The target was a bacterial ThiamineS protein, or possibly one domain of it, with the sequence: MKVTVPIPVRKVYEIKGPKRVQEILDELGLPYESVIVIYEKRLLTPDARVPDDAEIEVRPAISGGSGGTGGTA

The starting binder was an antibody Fv with these heavy-chain and light-chain variable domains: VH: QVQLVQSGAEVKKPGSSVKVSCKASGDSIDKYIVSWVRQAPGQGLEWMGGILPINGIPNYAPKFQDTVTITADKSTNTVYMEMRSLRSEDTAVYYCASGKLDSEIYGAMDPWGQGTLVTVSS VL: QSALTQPASVSGSPGQSITISCTGTSSDVELYDYISWYQQHPGKAPKLMIFDDSKRPSGVSNRFSGSKSGNTASLTISGLQVEDEADYYCSSFDITNLLSVFGGGTKLTVL

Backbone model:
């Protein structure tokens, strides 16, 4: 599988699947509570299985509400 | 599948705080994103914020960032919204709503809680 | 104020088709990762009618259809019925930032 970590500097990892999200994050040294995992425009949970041919994105989780678009801009 | 039941109506004085609960049944809240949406009398829906209960990370609309705290308690399958420094304009019905993460309705809100009326008056 | 613009009201007669528009701020495609539509009758919680731009949840009539083109999403109700008289809201979900926004709402009157 191809795992893209776009922020702070874009990195691409090749990981042999299929694997659970938690296993992928453990290999990358990333705690699940610090990231969001996106596959095909969906958020994945730690127990979700990712097929070997997948392309997924792992982004830092955003806290504190900055960047809201609720019509106040 | 999942059902959301909210705490009862509240009457508050300006400057106080309120904590509304949203208890899930029929499924684990860890499988969902949970949002809080309010509706003032005669007004539209306003998204306040949301949380991923599985990792405990909340997100807020900028308007609510300084006055709202959203938390989750996995052991009771419950999400909370606390609003501080209440003003009379915070009088509204407050809804919790969920979207199942690993489903085709992802990104939408289904189901909704029944709503909690919070009245702020002196 | 909403980043999604809806007409304040629309009306139609029973049996007709109507369309409610939902337009984002110009050229920001990321605001439209997932478009959903909600129906709200007075005193009730909103009900999901359309998700993922054009899909219907189980139990929603096929008279309701959604579409998206560029910065505009549309809800179309065909074979209009009196019980369709309600408020309708579009919503956009930003998966990257986990943020949602609602349109200002549209009151549908069935004449």
């Amino acid at each position: 599988m191809k795992v893209t970590v776009p922020i702070p500097v874009r990195k691409v990892y090749e990981i042999k699947g299929p694997k659970r999200v938690q296993e992928i994050l453990d290999e990358l040294g990333l705690p699940y509570e610090s990231v969001i995992v996106i596959y095909e425009k969906r958020l994945l949970t730690p127990d979700a299985r990712v097929p070997d041919d997948a392309e997924i994105e792992v982004r830092p989780a955003i806290s504190g509400g900055s960047g809201g678009t609720g019509g106040t801009a | 599948q999942v059902q959301l039941v909210q705490s009862g109506a509240e009457v508050k004085k300006p400057g106080s705080s309120v904590k509304v609960s949203c208890k899930a049944s029929g499924d684990s809240i860890d499988k969902y994103i949970v949002s809080w949406v309010r509706q003032a009398p005669g007004q539209g829906l306003e998204w306040m914020g949301g949380i991923l209960p599985i990792n405990g990370i909340p997100n807020y609309a900028p308007k609510f960032q300084d006055t709202v705290t959203i938390t989750a308690d996995k052991s009771t399958n419950t999400v909370y919204m606390e609003m501080r420094s209440l003003r009379s304009e915070d009088t509204a019905v407050y809804y919790c709503a969920s979207g199942k993460l690993d489903s085709e309705i992802y990104g939408a809100m289904d189901p909704w809680g029944q709503g909690t009326l919070v009245t702020v008056s002196s | 104020q909403s980043a999604l613009t809806q007409p304040a009201s629309v009306s139609g007669s029973p049996g007709q088709s109507i369309t409610i528009s939902c337009t984002g701020t110009s050229s920001d495609v990321e605001l439209y990762d997932y478009i959903s539509w909600y129906q709200q009758h007075p005193g009730k919680a909103p009900k999901l009618m359309i998700f993922d731009d054009s899909k219907r949840p189980s139990g929603v009539s096929n008279r309701f259809s959604g579409s998206k083109s560029g910065n505009t999403a549309s809800l179309t109700i065909s074979g209009l019925q009196v019980e369709d008289e309600a408020d309708y809201y579009c919503s956009s979900f930003d998966i990257t930032n986990l943020l949602s926004v609602f349109g200002g709402g549209t009151k549908l009157t069935v004449l």

The site centred on a target strand carrying Arg42, Leu43 and Leu44, flanked by the loop residues Lys41 and Thr45. Around it lay the helical Tyr32 and Glu33, the strand residues Ile36, Ile38 and Arg59, and a glycine-rich loop from Ala61 onward. Residues are numbered sequentially along each chain rather than by an antibody convention, and those given without a chain as contact partners belong to the target. All structures were modelled and all binding outcomes predicted from those models, not measured. Each candidate was built on, and compared with, the best design so far, termed the incumbent.

The first candidate combined heavy-chain Ile54→Val with light-chain Tyr34→Arg/Leu98→Phe. In the starting design, Ile54 in CDR-H2 lay against Tyr32 and Pro46, Tyr34 in CDR-L1 contacted Lys41 and hydrogen-bonded to its backbone, and Leu98 in CDR-L3 met Ile36 and Leu43. The combination was predicted to be deleterious, and no reliable binding arrangement emerged. An arginine beside Lys41 may have introduced repulsion, although the altered sizes of the two hydrophobic residues could equally have mattered.

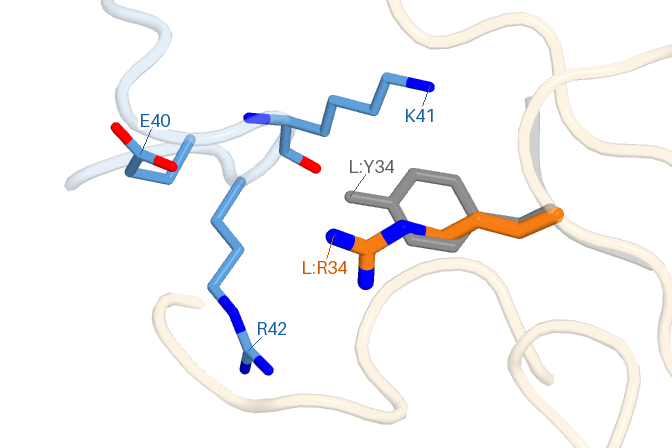
Light-chain Tyr34→Arg is overlaid on the earlier design's pose near target Glu40, Lys41 and Arg42, with the old side chain in gray, the new one in orange and the target in blue. In every panel, a dashed line is a polar contact in that particular model; a bond that most other predictions lack is treated as absent in the text.

Heavy-chain Glu104→Leu replaced a CDR-H3 residue that only grazed Arg42. This candidate was predicted to bind more weakly and could not be placed on the target with confidence. Since the substitution was made alone, it suggested that a carboxylate near Arg42 was worth more than its marginal contact implied, as charges can attract without close packing.

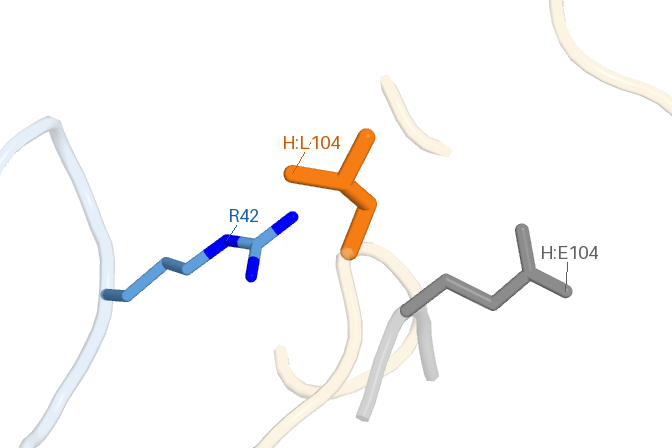
Heavy-chain Glu104→Leu is shown with target Arg42.

The next candidate joined heavy-chain Leu52→Ile/Glu104→Leu to light-chain Leu99→Arg. Leu52 in CDR-H2 had rested on Leu43, Glu104 had brushed Arg42, and Leu99 in CDR-L3 had contacted Gly67. Weaker binding was again predicted, with an uncertain pose. Loss of Glu104 could account for this by itself, so little could be inferred about the other substitutions.

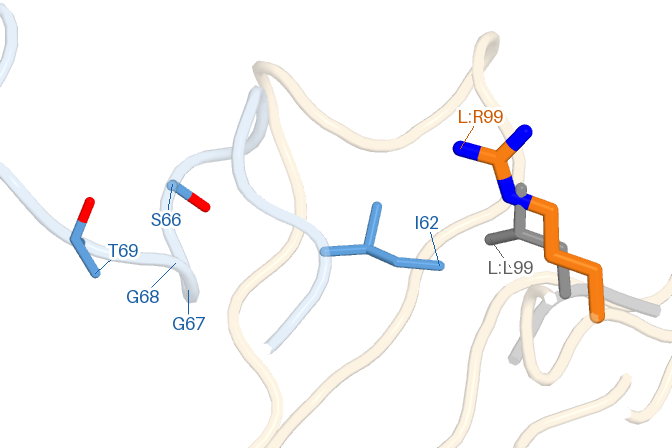
Light-chain Leu99→Arg is shown beside target Ile62 and Ser66 through Thr69.

Heavy-chain Ile57→Glu and light-chain Ile95→Arg placed charges at two hydrophobic positions. Ile57 in CDR-H2 had packed against Glu33 and Ala61, and Ile95 in CDR-L3 against Lys41 and Arg42. The pair was predicted to be deleterious, and the model did not settle on a dependable complex. Each new residue matched the charge of a former neighbour, which made repulsion plausible at either position.

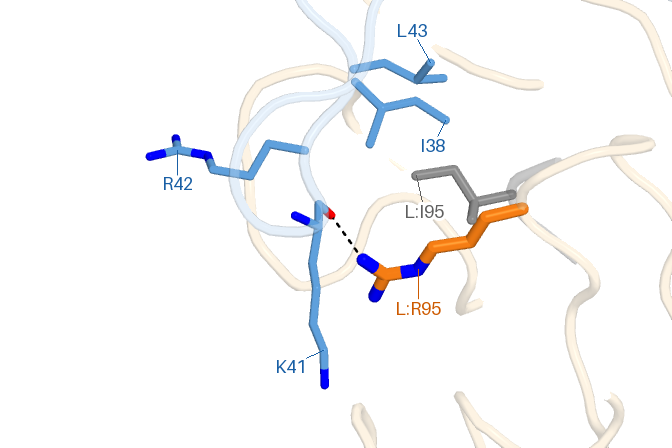
Light-chain Ile95→Arg is shown with target Ile38, Lys41, Arg42 and Leu43.

Heavy-chain Asp30→Ser removed a charge from a CDR-H1 position that had no stable contact with the target. Its predicted effect was neutral, and the incumbent was retained. The pose shifted, but the serine likewise stayed clear of the target, consistent with a peripheral position.

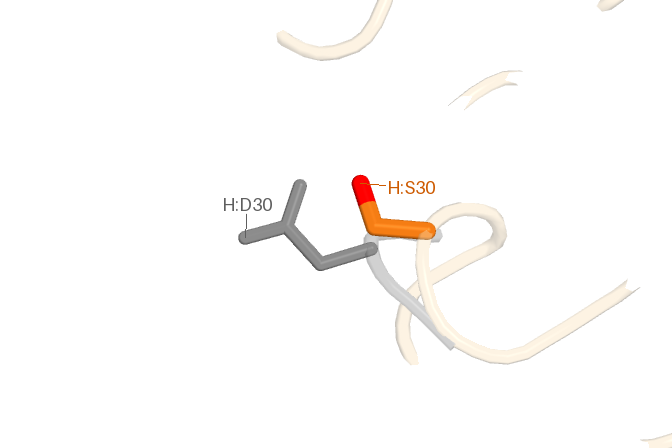
Heavy-chain Asp30→Ser is shown, with no target residue near enough to draw.

Heavy-chain Glu104→Ser was then combined with light-chain Leu31→Ala/Ile95→Pro. Glu104 had lain at the edge of Arg42 and Ile95 against Lys41 and Arg42, whereas Leu31 in CDR-L1 had no regular partner. The candidate was predicted to bind more weakly, and its placement was unresolved. The carboxylate at position 104 was again missing, but proline could also have distorted CDR-L3 or reduced its packing.

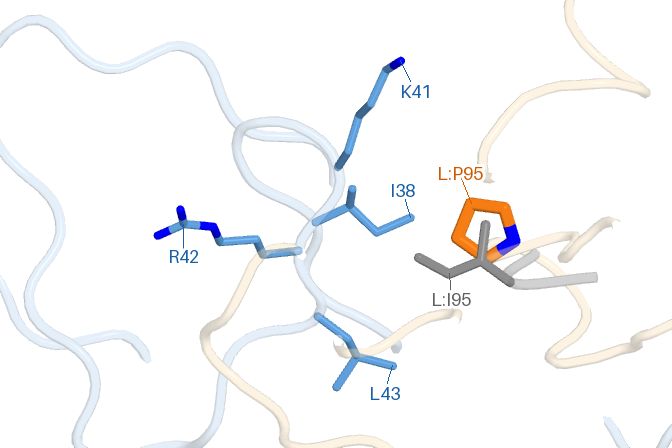
Light-chain Ile95→Pro is shown with target Ile38 and Lys41 through Leu43.

Heavy-chain Pro58→Thr/Asp102→Asn altered two loosely engaged positions. Pro58 in CDR-H2 had only skimmed Ser63 and Gly64, and Asp102 in CDR-H3 had made no persistent contact. The pair was predicted to be beneficial and became the incumbent. In a shifted pose, Thr58 formed a main-chain hydrogen bond with Gly64 and also bonded to the backbone of Gly65. Asn102 paired its backbone with that of Leu43, packed against Thr45, and hydrogen-bonded to both the side chain and backbone of that threonine. Replacing proline frees a backbone NH, and an amide can donate hydrogen bonds where a carboxylate cannot. Both changes plausibly suited the target's exposed backbone, though their contributions were not separated.

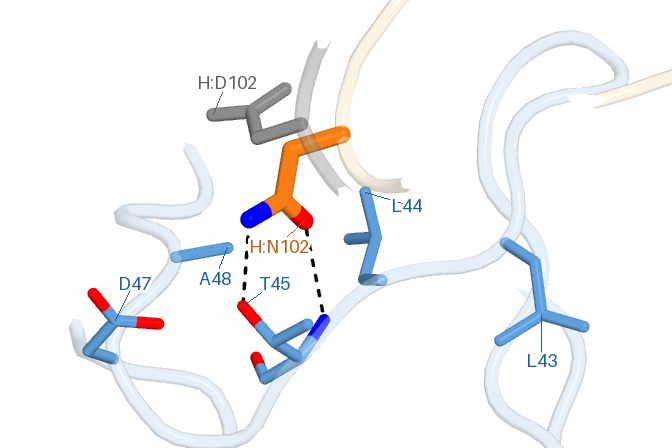
Heavy-chain Asp102→Asn is shown with target Leu43, Leu44, Thr45, Asp47 and Ala48.

On this background, heavy-chain Leu52→Val/Ser103→Val was tested with light-chain Tyr34→Pro. Leu52 had contacted Leu43, Ser103 in CDR-H3 had lightly touched Arg42, and Tyr34 had lain against Lys41. Predicted binding was essentially unchanged, so none was kept. Val52 lost contact with the target, Pro34 only grazed Lys41, and Val103 brushed Lys41 and Arg42, while Asn102 gained packing against Leu44. Either the lost contacts were dispensable or gains and losses offset one another.

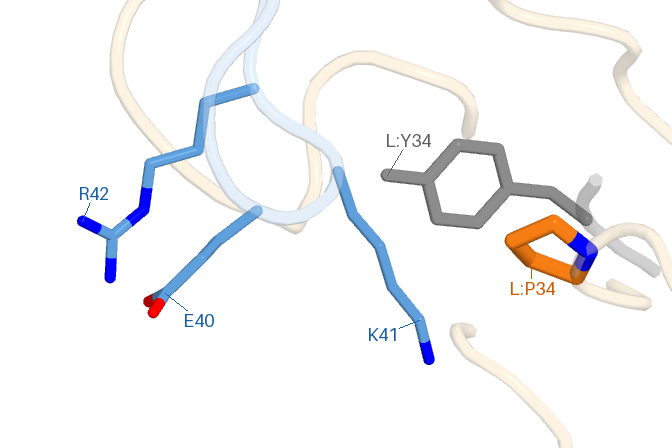
Light-chain Tyr34→Pro is shown beside target Glu40, Lys41 and Arg42.

Heavy-chain Tyr106→Phe removed the hydroxyl from a CDR-H3 residue that packed against Lys41, Arg42 and Leu43 and hydrogen-bonded to the Lys41 backbone. The candidate was predicted to bind more tightly and replaced the incumbent. Phe106 kept only the Leu43 contact, but light-chain Asp52 in CDR-L2 gained a salt bridge with Lys41. The smaller, apolar side chain may have left the lysine free to reach a better partner while still covering Leu43.

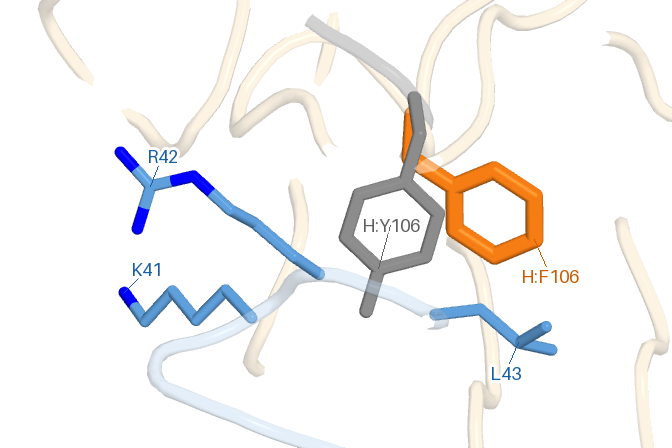
Heavy-chain Tyr106→Phe is shown with target Lys41, Arg42 and Leu43.

The following candidate carried heavy-chain Ile57→Gln/Leu101→Tyr/Asn102→Glu. Ile57 had contacted Ala61, Leu101 in CDR-H3 had covered Leu43 and Thr45, and Asn102 had been engaged along Leu43, Leu44 and Thr45. The prediction was strongly deleterious. Gln57 and Tyr101 kept their partners, with Gln57 also reaching Ile62, and Glu102 retained the hydrogen bonds to Thr45. However, the pose shifted and the backbone pairing with Leu43 disappeared. Also lost were the heavy-chain Thr58 bond to Gly64, the heavy-chain Ile54 contact with Thr45, and the light-chain Asp52 salt bridge. New hydrogen bonds to the backbone of Val35, Lys41 and Ile62 apparently did not compensate. The larger residues at positions 101 and 102 may have pushed CDR-H3 out of register with the strand.

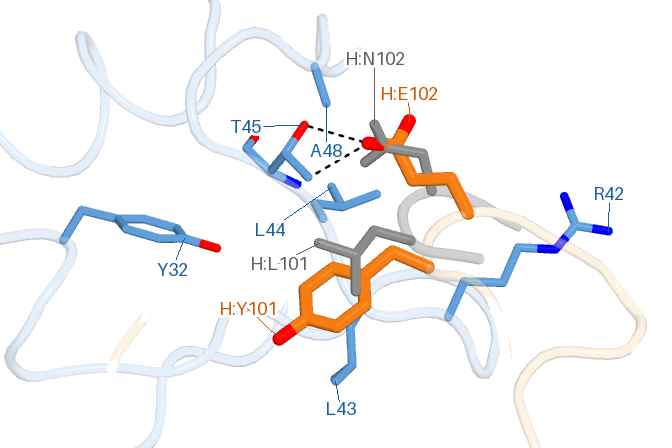
Heavy-chain Leu101→Tyr/Asn102→Glu is shown with target Tyr32, Arg42 through Thr45, and Ala48.

Light-chain Lys55→Glu reversed a charge in CDR-L2. This lysine had been close to Arg42 in the starting design but had no steady contact in the incumbent. The substitution was predicted to be neutral and was not carried forward. The glutamate found no partner either, probably because the position was now too remote for its charge to matter.

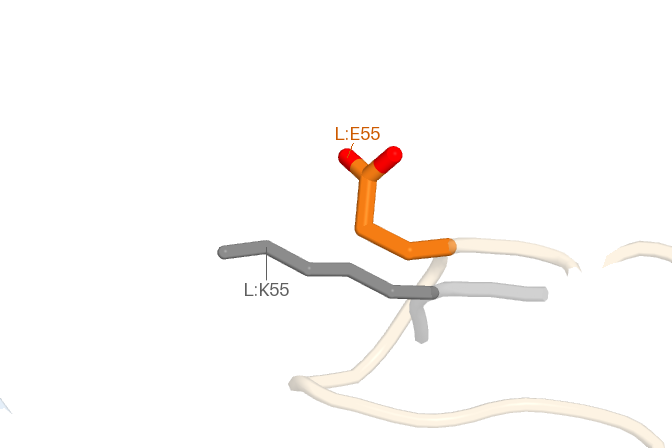
Light-chain Lys55→Glu is shown, with no target residue within drawing range.

Heavy-chain Asn102→Ile was paired with light-chain Asp33→Ala. Asn102 had hydrogen-bonded to Leu43 and Thr45, while Asp33 in CDR-L1 had made only glancing contact with Lys41. Much weaker binding was predicted, and no credible pose was obtained. Isoleucine cannot make the side-chain hydrogen bonds of an amide, which offered a likely explanation, although removing an acidic residue near Lys41 may have contributed.

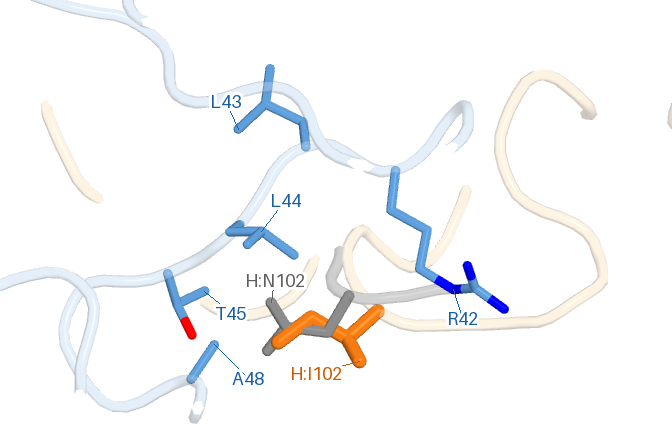
Heavy-chain Asn102→Ile is overlaid on the earlier design's pose beside target Arg42 through Thr45 and Ala48.

Heavy-chain Asp30→Ser/Ser103→Thr was next combined with light-chain Asn97→Thr in CDR-L3. Of the original residues, only Ser103 had touched the target, and then lightly, at Lys41 and Arg42. This set was predicted to be beneficial, and all three substitutions entered the incumbent. Thr103 made the same faint contacts and the other two remained unengaged, so the contacts did not explain the gain. Asp30→Ser had been predicted to be neutral alone, but on an earlier background.

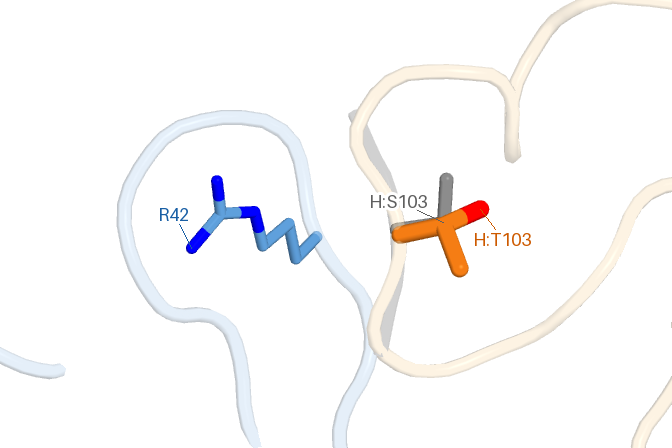
Heavy-chain Ser103→Thr is shown with target Arg42.

Heavy-chain Ile105→Glu introduced a charge at a CDR-H3 position with no sustained target contact. Tighter binding was predicted, and the substitution was retained. Glu105 made no stable contact either, leaving the cause uncertain. Added negative charge may have complemented Lys41 and Arg42 from a distance, or the loop may have favoured a polar residue there.

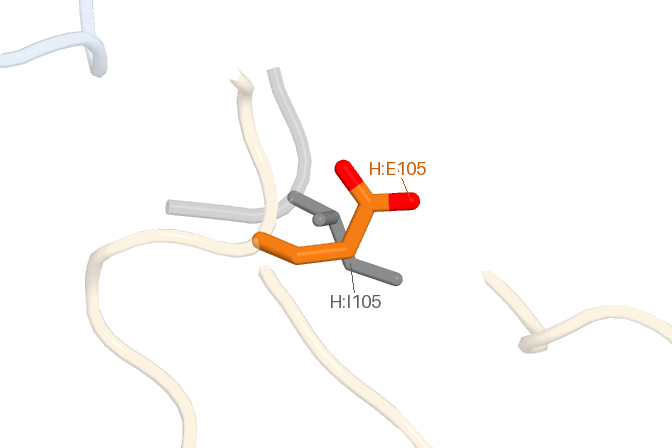
Heavy-chain Ile105→Glu is shown, with no target residue close enough to include.

Heavy-chain Ile54→Val was tested alone, shortening a side chain that now packed against Tyr32 and Thr45. It was predicted to be deleterious, and the incumbent stood. Valine still met Tyr32 but no longer reached Thr45, suggesting that the extra carbon of isoleucine was needed to span them.

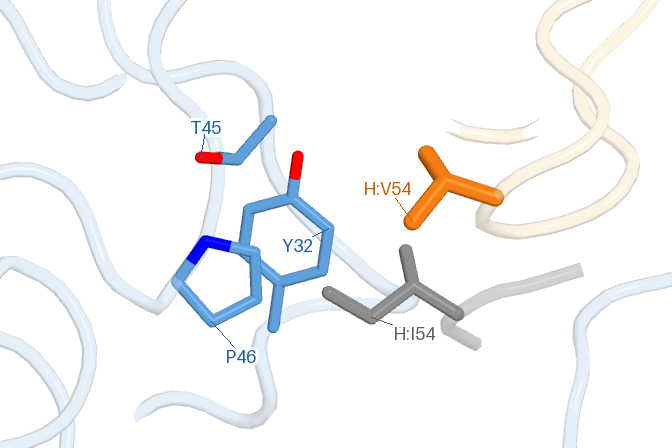
Heavy-chain Ile54→Val is shown with target Tyr32, Thr45 and Pro46.

The best design overall carried heavy-chain Asp30→Ser/Pro58→Thr/Asp102→Asn/Ser103→Thr/Ile105→Glu/Tyr106→Phe and light-chain Asn97→Thr. It had a confidently modelled interface and was predicted to bind far more tightly than the starting design.

Its sequence was: VH: QVQLVQSGAEVKKPGSSVKVSCKASGDSISKYIVSWVRQAPGQGLEWMGGILPINGITNYAPKFQDTVTITADKSTNTVYMEMRSLRSEDTAVYYCASGKLNTEEFGAMDPWGQGTLVTVSS VL: QSALTQPASVSGSPGQSITISCTGTSSDVELYDYISWYQQHPGKAPKLMIFDDSKRPSGVSNRFSGSKSGNTASLTISGLQVEDEADYYCSSFDITTLLSVFGGGTKLTVL

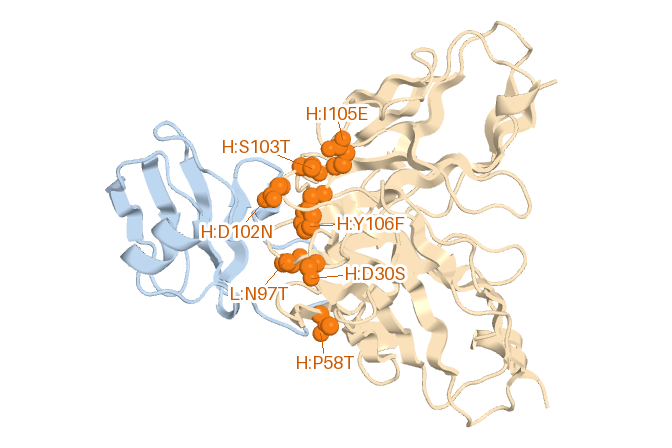
The whole final complex is shown with the target in pale blue, the binder in pale orange, and side chains that differ from the start as orange spheres.

Taken together, the predictions favoured a binder that followed the target's Leu43 to Thr45 segment closely. This called for a compact, neutral hydrogen-bonding residue at heavy-chain position 102, best supplied by asparagine among those tried. It was surrounded by apolar heavy-chain side chains: Leu101 over Leu43 and Thr45, Phe106 on Leu43, and Ile54 between Tyr32 and Thr45. At the glycine-rich loop, heavy-chain Ile57 met Ala61, while Thr58, Asn59 and the framework residue Gln65 hydrogen-bonded to the Gly64 backbone.

The basic pair Lys41 and Arg42 was best served in the models by acidic partners, light-chain Asp52 and heavy-chain Glu104 respectively, which both formed salt bridges in the final complex. Light-chain Tyr34 and Ile95 supplied packing around these residues, and light-chain Thr96 met Arg59. The predictions argued most directly against replacing heavy-chain Glu104 with leucine, shortening Ile54, or keeping the hydroxyl at position 106. On the less certain evidence of combined substitutions, they also disfavoured arginine beside the basic pair and acidic or hydrophobic residues at heavy-chain position 102.